The target is a cation transporter from Campylobacter, possibly just one domain of it.

Target sequence: MIQKYEISGLCCSNCAAKIEANIAKLDGVNEASINYIGMKILLDFDESKKDEILKATQNIMNKIEPGMSIKF

Starting nanobody, numbered sequentially along the chain: QVQLVESGGGLVQAGGSLRLSCAASGRTDSISAYGWFRQAPGKERESVAAIKVKDGITHYADSVKGRFTISRDNSKNTVYLQMNSLKPEDTAVYYCAAEIESYRKSERDEIYWGQGTQVTVSS

Backbone model:
Amino acid sequence: MIQKYEISGLCCSNCAAKIEANIAKLDGVNEASINYIGMKILLDFDESKKDEILKATQNIMNKIEPGMSIKF
Amino acid sequence: QVQLVESGGGLVQAGGSLRLSCAASGRTDSISAYGWFRQAPGKERESVAAIKVKDGITHYADSVKGRFTISRDNSKNTVYLQMNSLKPEDTAVYYCAAEIESYRKSERDEIYWGQGTQVTVSS
Repeated sequence: MIQKYEISGLCCSNCAAKIEANIAKLDGVNEASINYIGMKILLDFDESKKDEILKATQNIMNKIEPGMSIKF
Repeated sequence: QVQLVESGGGLVQAGGSLRLSCAASGRTDSISAYGWFRQAPGKERESVAAIKVKDGITHYADSVKGRFTISRDNSKNTVYLQMNSLKPEDTAVYYCAAEIESYRKSERDEIYWGQGTQVTVSS
């Protein structure tokens, strides 16, 4: 399933690339793409694993860019 | 489709100022947000600033906060980047980008890019 979520606090394009790469490695994730212009992230993932993927996504963001937040 | 044309780049001494312009044409009434990005030689393209069309909310990279200002002129479909207190590390090709947001959360948005304008800051 494809879902877009609002994000804030992103300061670094290199950090965005790291976040995308780490989320894309999660089991059940087909794509993770940060849209800095619209301040959102697109996730394409296995909907049966949604809760696991969203929790892991938040953890990855907090680790790489602590000032960043995401709204589910 | 959307076409974006940047202008206003050039050579400037450190501490100086430049104002970049980005003129949009095509499906301009569908644009939901504009952004400025930059790419220095040997580096990845990085986000600089963004502005949402609907509410005017802006976002800046930490490296440019307090020095750069993004703004729009609705009547001209033009977005600007005012760059003050320029530093040699601001040297890059600057790109304008525009987003057309899909109505549905489950659909992808479209991103359009300009050709870029060179900004060179000498010490």

All structures and binding outcomes here are computer predictions, not measurements.

## Variant 1: A98G+S102D

Both substitutions fall in the binder's CDR3, where A98 makes no lasting target contact and S102 only grazes target K4. The binder with A98G+S102D is predicted to match the starting design, which remains the working design. G98 stays off the target, while D102 forms a backbone hydrogen bond with K4. The new negative charge makes no salt bridge with that lysine, which may be why nothing is gained.

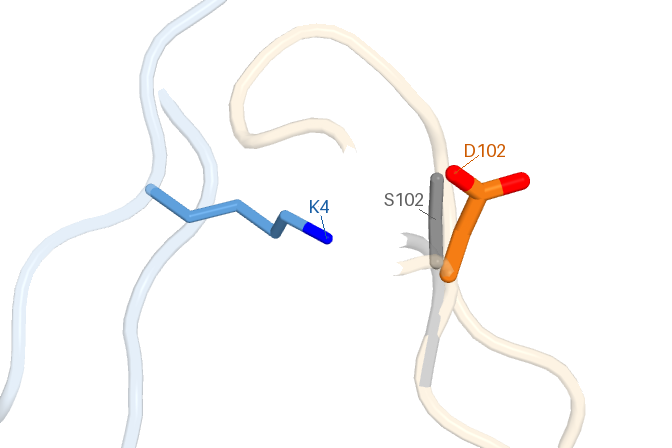
S102D beside target K4, with the old side chain gray, the new one orange and the target blue. Throughout, dashed lines are the polar contacts of just the one model drawn; some don't hold up in repeat predictions, and the text doesn't count them.

## Variant 2: A97V

Binder A97, at the base of CDR3, rests against target I37. Swap in A97V and predicted binding ends up about the same, so alanine stays. Valine still meets I37, and binder S102 gains a backbone hydrogen bond with target K4, but binder I111 loses its contact with I37. The larger side chain may simply trade one hydrophobic contact for another.

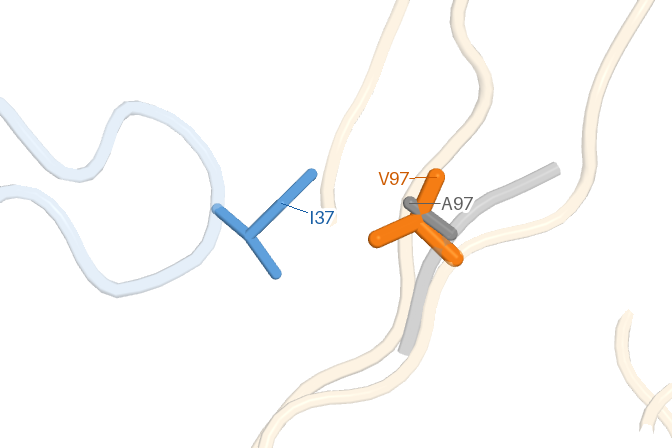
A97V and target I37.

## Variant 3: E99G

In CDR3, E99 hydrogen-bonds to target N35 and forms a salt bridge with target K40. Provided E99G is present, the binder's hold is predicted to tighten, and this becomes the working design.

G99 only skims target N35, I37 and G38, and the pose shifts. Binder S32 now hydrogen-bonds to the backbone of target G38, binder A33 moves from I37 to G38, and binder K52 forms a salt bridge with target E6. Binder S47 and A50 leave target Y36 and I37, respectively. Despite its attractive polar contacts, the glutamate probably stood in the way of a better overall fit.

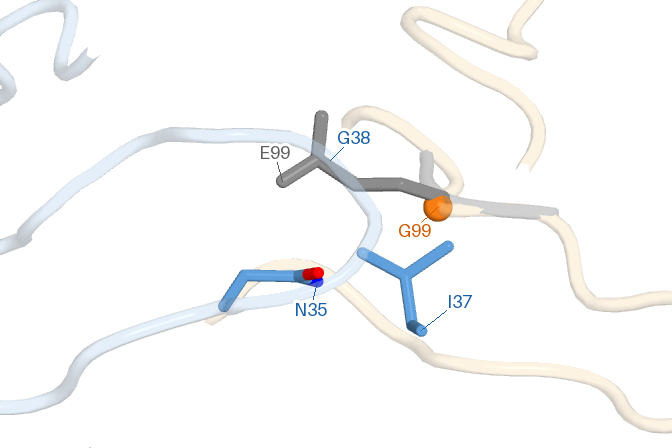
E99G with target N35, I37 and G38, the old binder laid onto the new pose.

## Variant 4: R108P

R108 in CDR3 forms a salt bridge with target E31 and lies against target S33. The binder with R108P is expected to bind about as well as the working design, which keeps its arginine. Proline touches target S33 and L42, while the salt bridge goes, as does the hydrogen bond from binder K52 to target S8. The bridge seems dispensable, perhaps because the ring's packing and rigidity compensate.

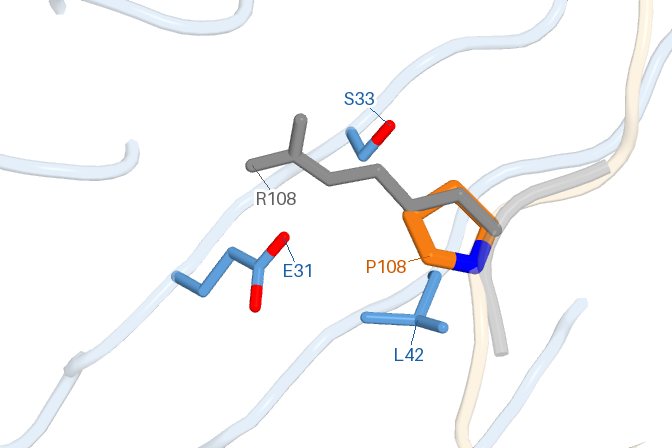
R108P with target E31, S33 and L42.

## Variant 5: A33G

A33 in CDR1 sits against target G38. Swap in A33G and the model gives a far weaker binder, so the substitution is dropped. G33 just brushes target I37, and binder K52, K105 and S106 lose their respective contacts with target S8, K4 and I2. Because these losses reach into CDR2 and CDR3, the methyl group may help seat the whole binder in this sequence context.

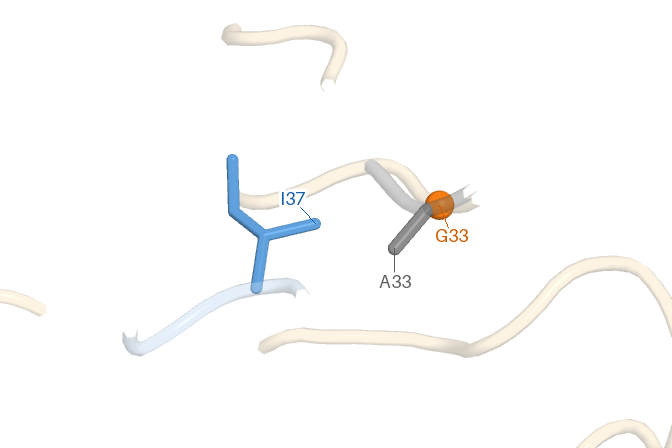
A33G near target I37, the old binder laid onto the new pose.

## Variant 6: K105E

K105 in CDR3 makes a backbone hydrogen bond with target K4. With K105E present, the predicted hold loosens sharply, and lysine is kept. The model can no longer place the binder reliably, so there are no new contacts to interpret. A backbone bond does not explain the need for a particular side chain, though another acid might disturb a loop already carrying E101, E107, D109 and E110.

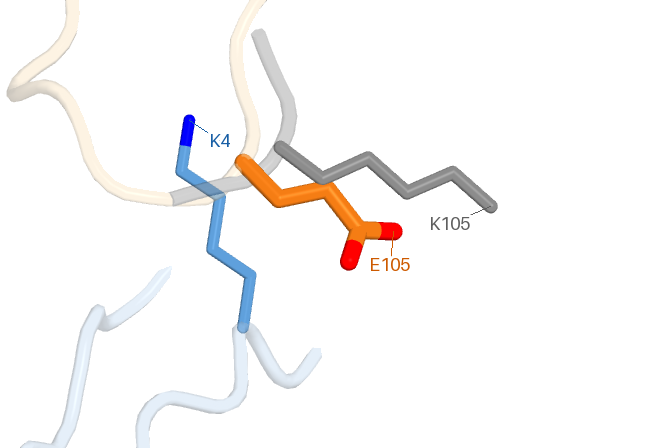
K105E and target K4.

## Variant 7: R104S

Its CDR3 neighbor R104 has only a glancing contact with target K4. The binder with R104S is predicted to underperform the working design and is set aside. Serine is just as marginal to the interface. Binder E101 gains packing against target K40, but binder K105 loses its backbone hydrogen bond with K4. Arginine may therefore act indirectly, by supporting the shape of the loop.

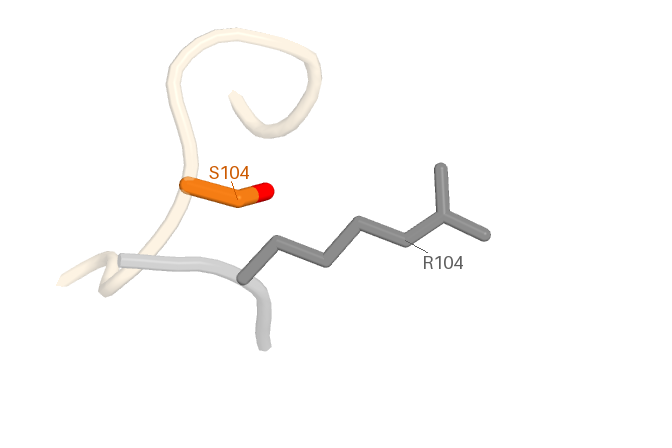
R104S, with no target residue close enough to be drawn.

## Variant 8: I100F

I100 lies in CDR3 without any persistent target contact. Swap in I100F and the binder ends up weaker in the prediction, so the working design is unchanged. F100 gains a backbone hydrogen bond with target N35, but binder S102 and K105 lose their hydrogen bonds with target K4, and binder S106 leaves target I2. The bulky ring likely pushes the loop away from the target's first strand.

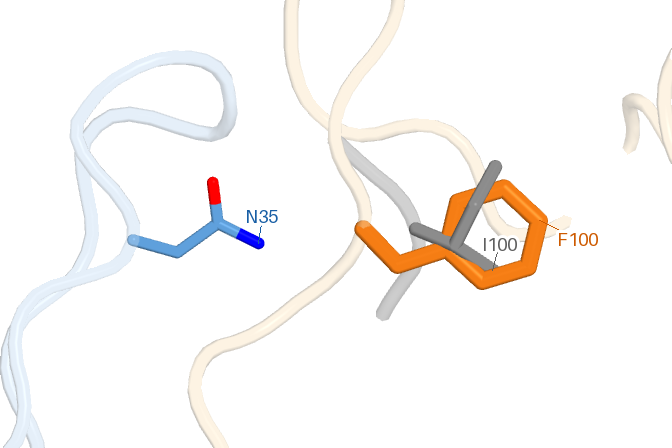
I100F and target N35.

## Variant 9: A33G+K105E

This variant removes the methyl group of binder A33, which rests on target G38, and reverses the charge of binder K105, which has a backbone hydrogen bond with target K4. With both present, the computed hold is much looser, and neither is kept. No dependable binding arrangement emerges. Each substitution was strongly unfavorable alone on this background, and neither rescues the other.

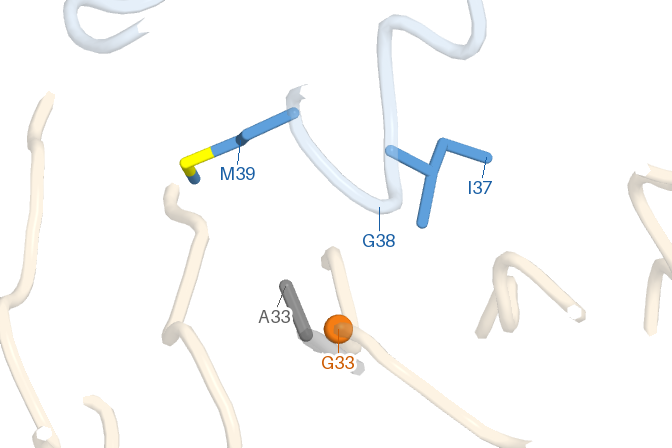
A33G with target I37, G38 and M39.

## Variant 10: H59T

H59 in CDR2 lies across target S8, G9, L10 and M39. The binder with H59T is predicted to fall short of the working design, and histidine stays. Threonine retains G9 and L10 but no longer reaches S8 or M39, and binder K52 loses its hydrogen bond to S8. The small branched side chain probably cannot cover this patch as the broad imidazole ring does.

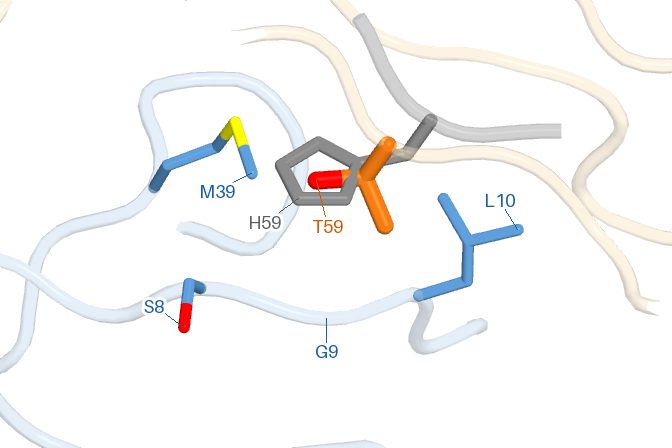
H59T with target S8, G9, L10 and M39.

## Variant 11: I100V

This substitution trims one carbon from I100, the CDR3 residue that stays clear of the target. Swap in I100V and the result is a stronger predicted binder, which becomes the working design with E99G+I100V. Valine has no lasting target contact either, so the contacts do not explain the gain. Taken with I100F, it suggests that the loop settles better with less bulk here.

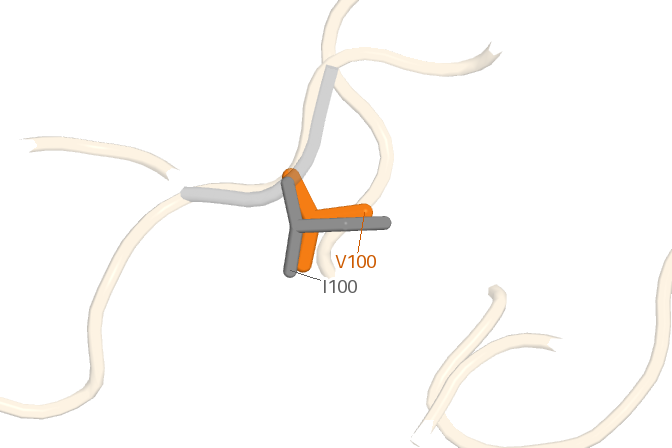
I100V, with no target residue close enough to be drawn.

## Variant 12: K105Q+R108Q

These substitutions neutralize binder K105, with its backbone hydrogen bond to target K4, and binder R108, which pairs with target E31 and touches S33. Provided both are present, the hold is expected to loosen, so they are not carried forward.

Q105 only brushes target K4 and L42. Q108 hydrogen-bonds to E31 and S33 and still lies against S33, while binder K52 loses its bond to target S8. Since position 108 tolerated proline and 105 did not tolerate glutamate, losing the lysine is the likelier cause, but this pair cannot establish that.

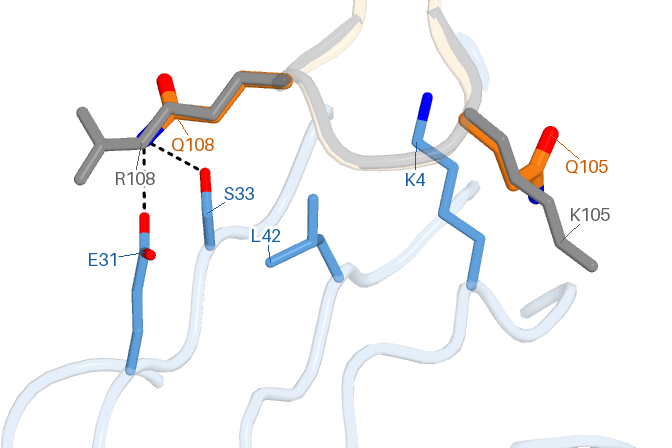
R108Q and K105Q with target K4, E31, S33 and L42.

## Variant 13: A33G+R108P

On the background that now includes V100, binder A33 still rests on target G38, and binder R108 still engages target E31 and S33. The binder with A33G+R108P is predicted to outbind the working design and replaces it, carrying E99G+I100V along.

G33 lightly touches target I37 and G38, and P108 keeps the contact with S33. CDR2 rearranges its contacts: K52 gives up its bond to target S8, lies against E6 and hydrogen-bonds to the backbone of M39, while H59 leaves M39 and takes over the bond to S8.

Before I100V, A33G alone was strongly unfavorable and R108P alone was neutral. The gain may arise from their combination or depend on V100, and neither can be credited individually.

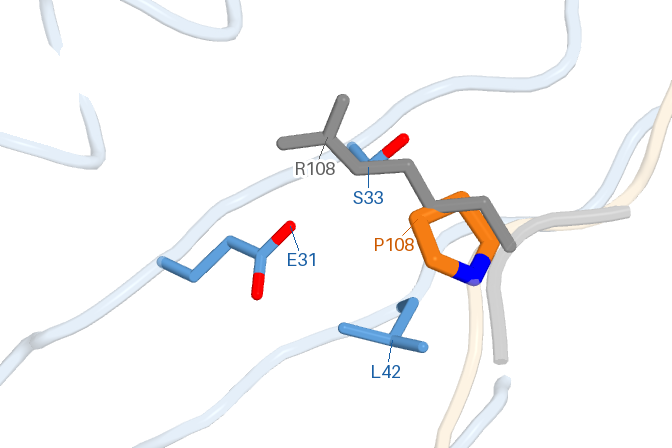
R108P with target E31, S33 and L42.

## Variant 14: K54E

K54 in CDR2 forms a salt bridge with target E6. Swap in K54E and predicted binding ends up far weaker, so lysine is retained. The new glutamate sits close to E6, putting like charges side by side. Turning an attraction into a repulsion is the likely reason for so large a drop.

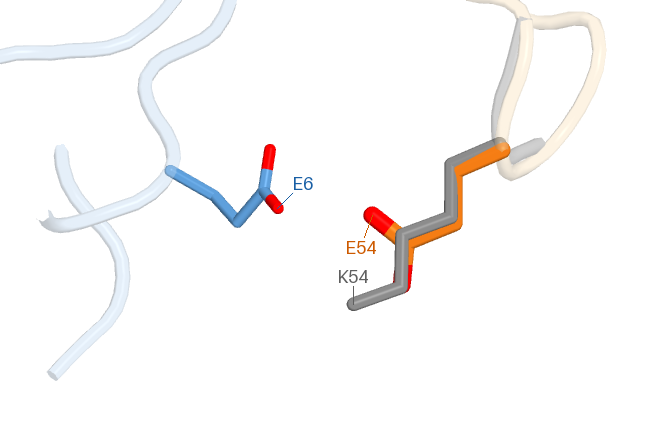
K54E and target E6.

## Variant 15: A97F

Binder A97 still contacts target I37 from the base of CDR3. With A97F present, the modelled hold loosens greatly, and the substitution is discarded. The model finds no convincing placement for the binder. Valine was tolerated here in the starting design, so the space next to I37 probably admits a small hydrophobic group but not an aromatic ring.

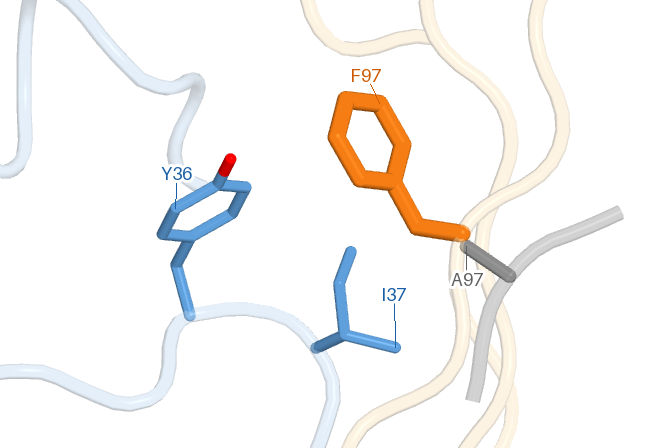
A97F with target Y36 and I37.

## Variant 16: S32G

S32 in CDR1 lies against target G38 and hydrogen-bonds to its backbone. The binder with S32G is predicted to be on a par with the working design, which keeps serine. Glycine makes only faint contact with G38, but binder K52 gains a bond to that backbone while losing one to the backbone of target I7, and binder H59 regains target M39. These adjustments may make up for the missing hydroxyl.

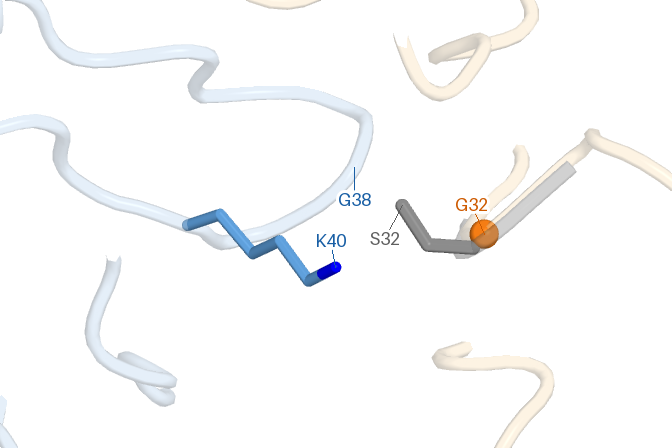
S32G with target G38 and K40.

## Variant 17: A98F+G99W

In CDR3, A98 just grazes target I37, and G99 skims target N35, I37 and G38. Swap in A98F+G99W and the binder ends up far weaker by prediction, so both are rejected. No reliable complex is modelled. The rings probably crowd the close approach to the target loop, consistent with the benefit of E99G, although their separate effects are unknown.

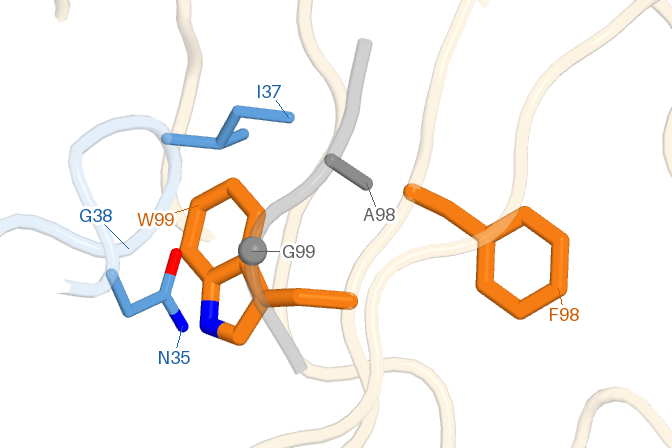
G99W and A98F with target N35, I37 and G38.

## The resulting design

The best design overall is variant 13, carrying A33G+E99G+I100V+R108P. It is predicted to bind far better than the starting nanobody, with a confidently modelled interface.

Final sequence: QVQLVESGGGLVQAGGSLRLSCAASGRTDSISGYGWFRQAPGKERESVAAIKVKDGITHYADSVKGRFTISRDNSKNTVYLQMNSLKPEDTAVYYCAAGVESYRKSEPDEIYWGQGTQVTVSS

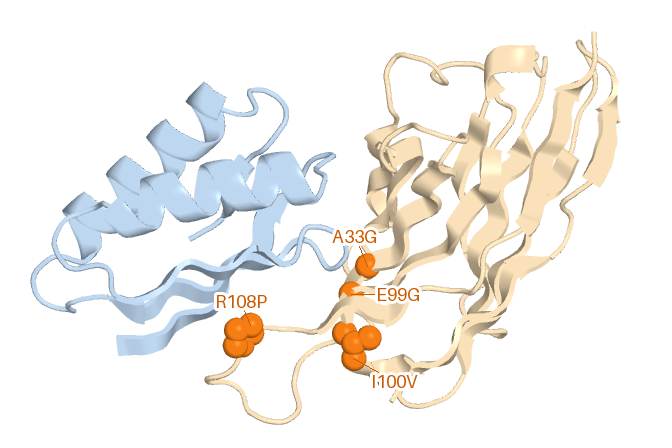
The whole final complex, with the target pale blue, the binder pale orange and side chains that differ from the start as orange spheres.

## What this target wants

Around the target's Y36–G38 loop, the predictions favor hydrophobic contact with room for a close approach. Binder F37, A97, I111 and W113 surround target I37. Position 97 should stay small, and glycine is the best residue tried at 99. Just behind this contact, valine is preferred at 100. Aromatic substitutions across 97–100 fare poorly wherever tried.

At target E6, the predictions favor positive charge, supplied by binder K52 and K54, and strongly disfavor an acid at 54. Target S8–L10 is better served by histidine than threonine at binder position 59.

Target K4 and K40 pair with binder D109 and E101, respectively, while binder S102, K105 and E107 hydrogen-bond with K4, and D109 and E110 make backbone bonds with target N35. The predictions favor keeping R104 and K105, probably for the loop shape that supports this network.

The salt bridge from binder R108 and the hydroxyl of binder S32 appear expendable. Glycine at binder position 33 is favored only in the company of V100 and P108, so those substitutions are best carried together.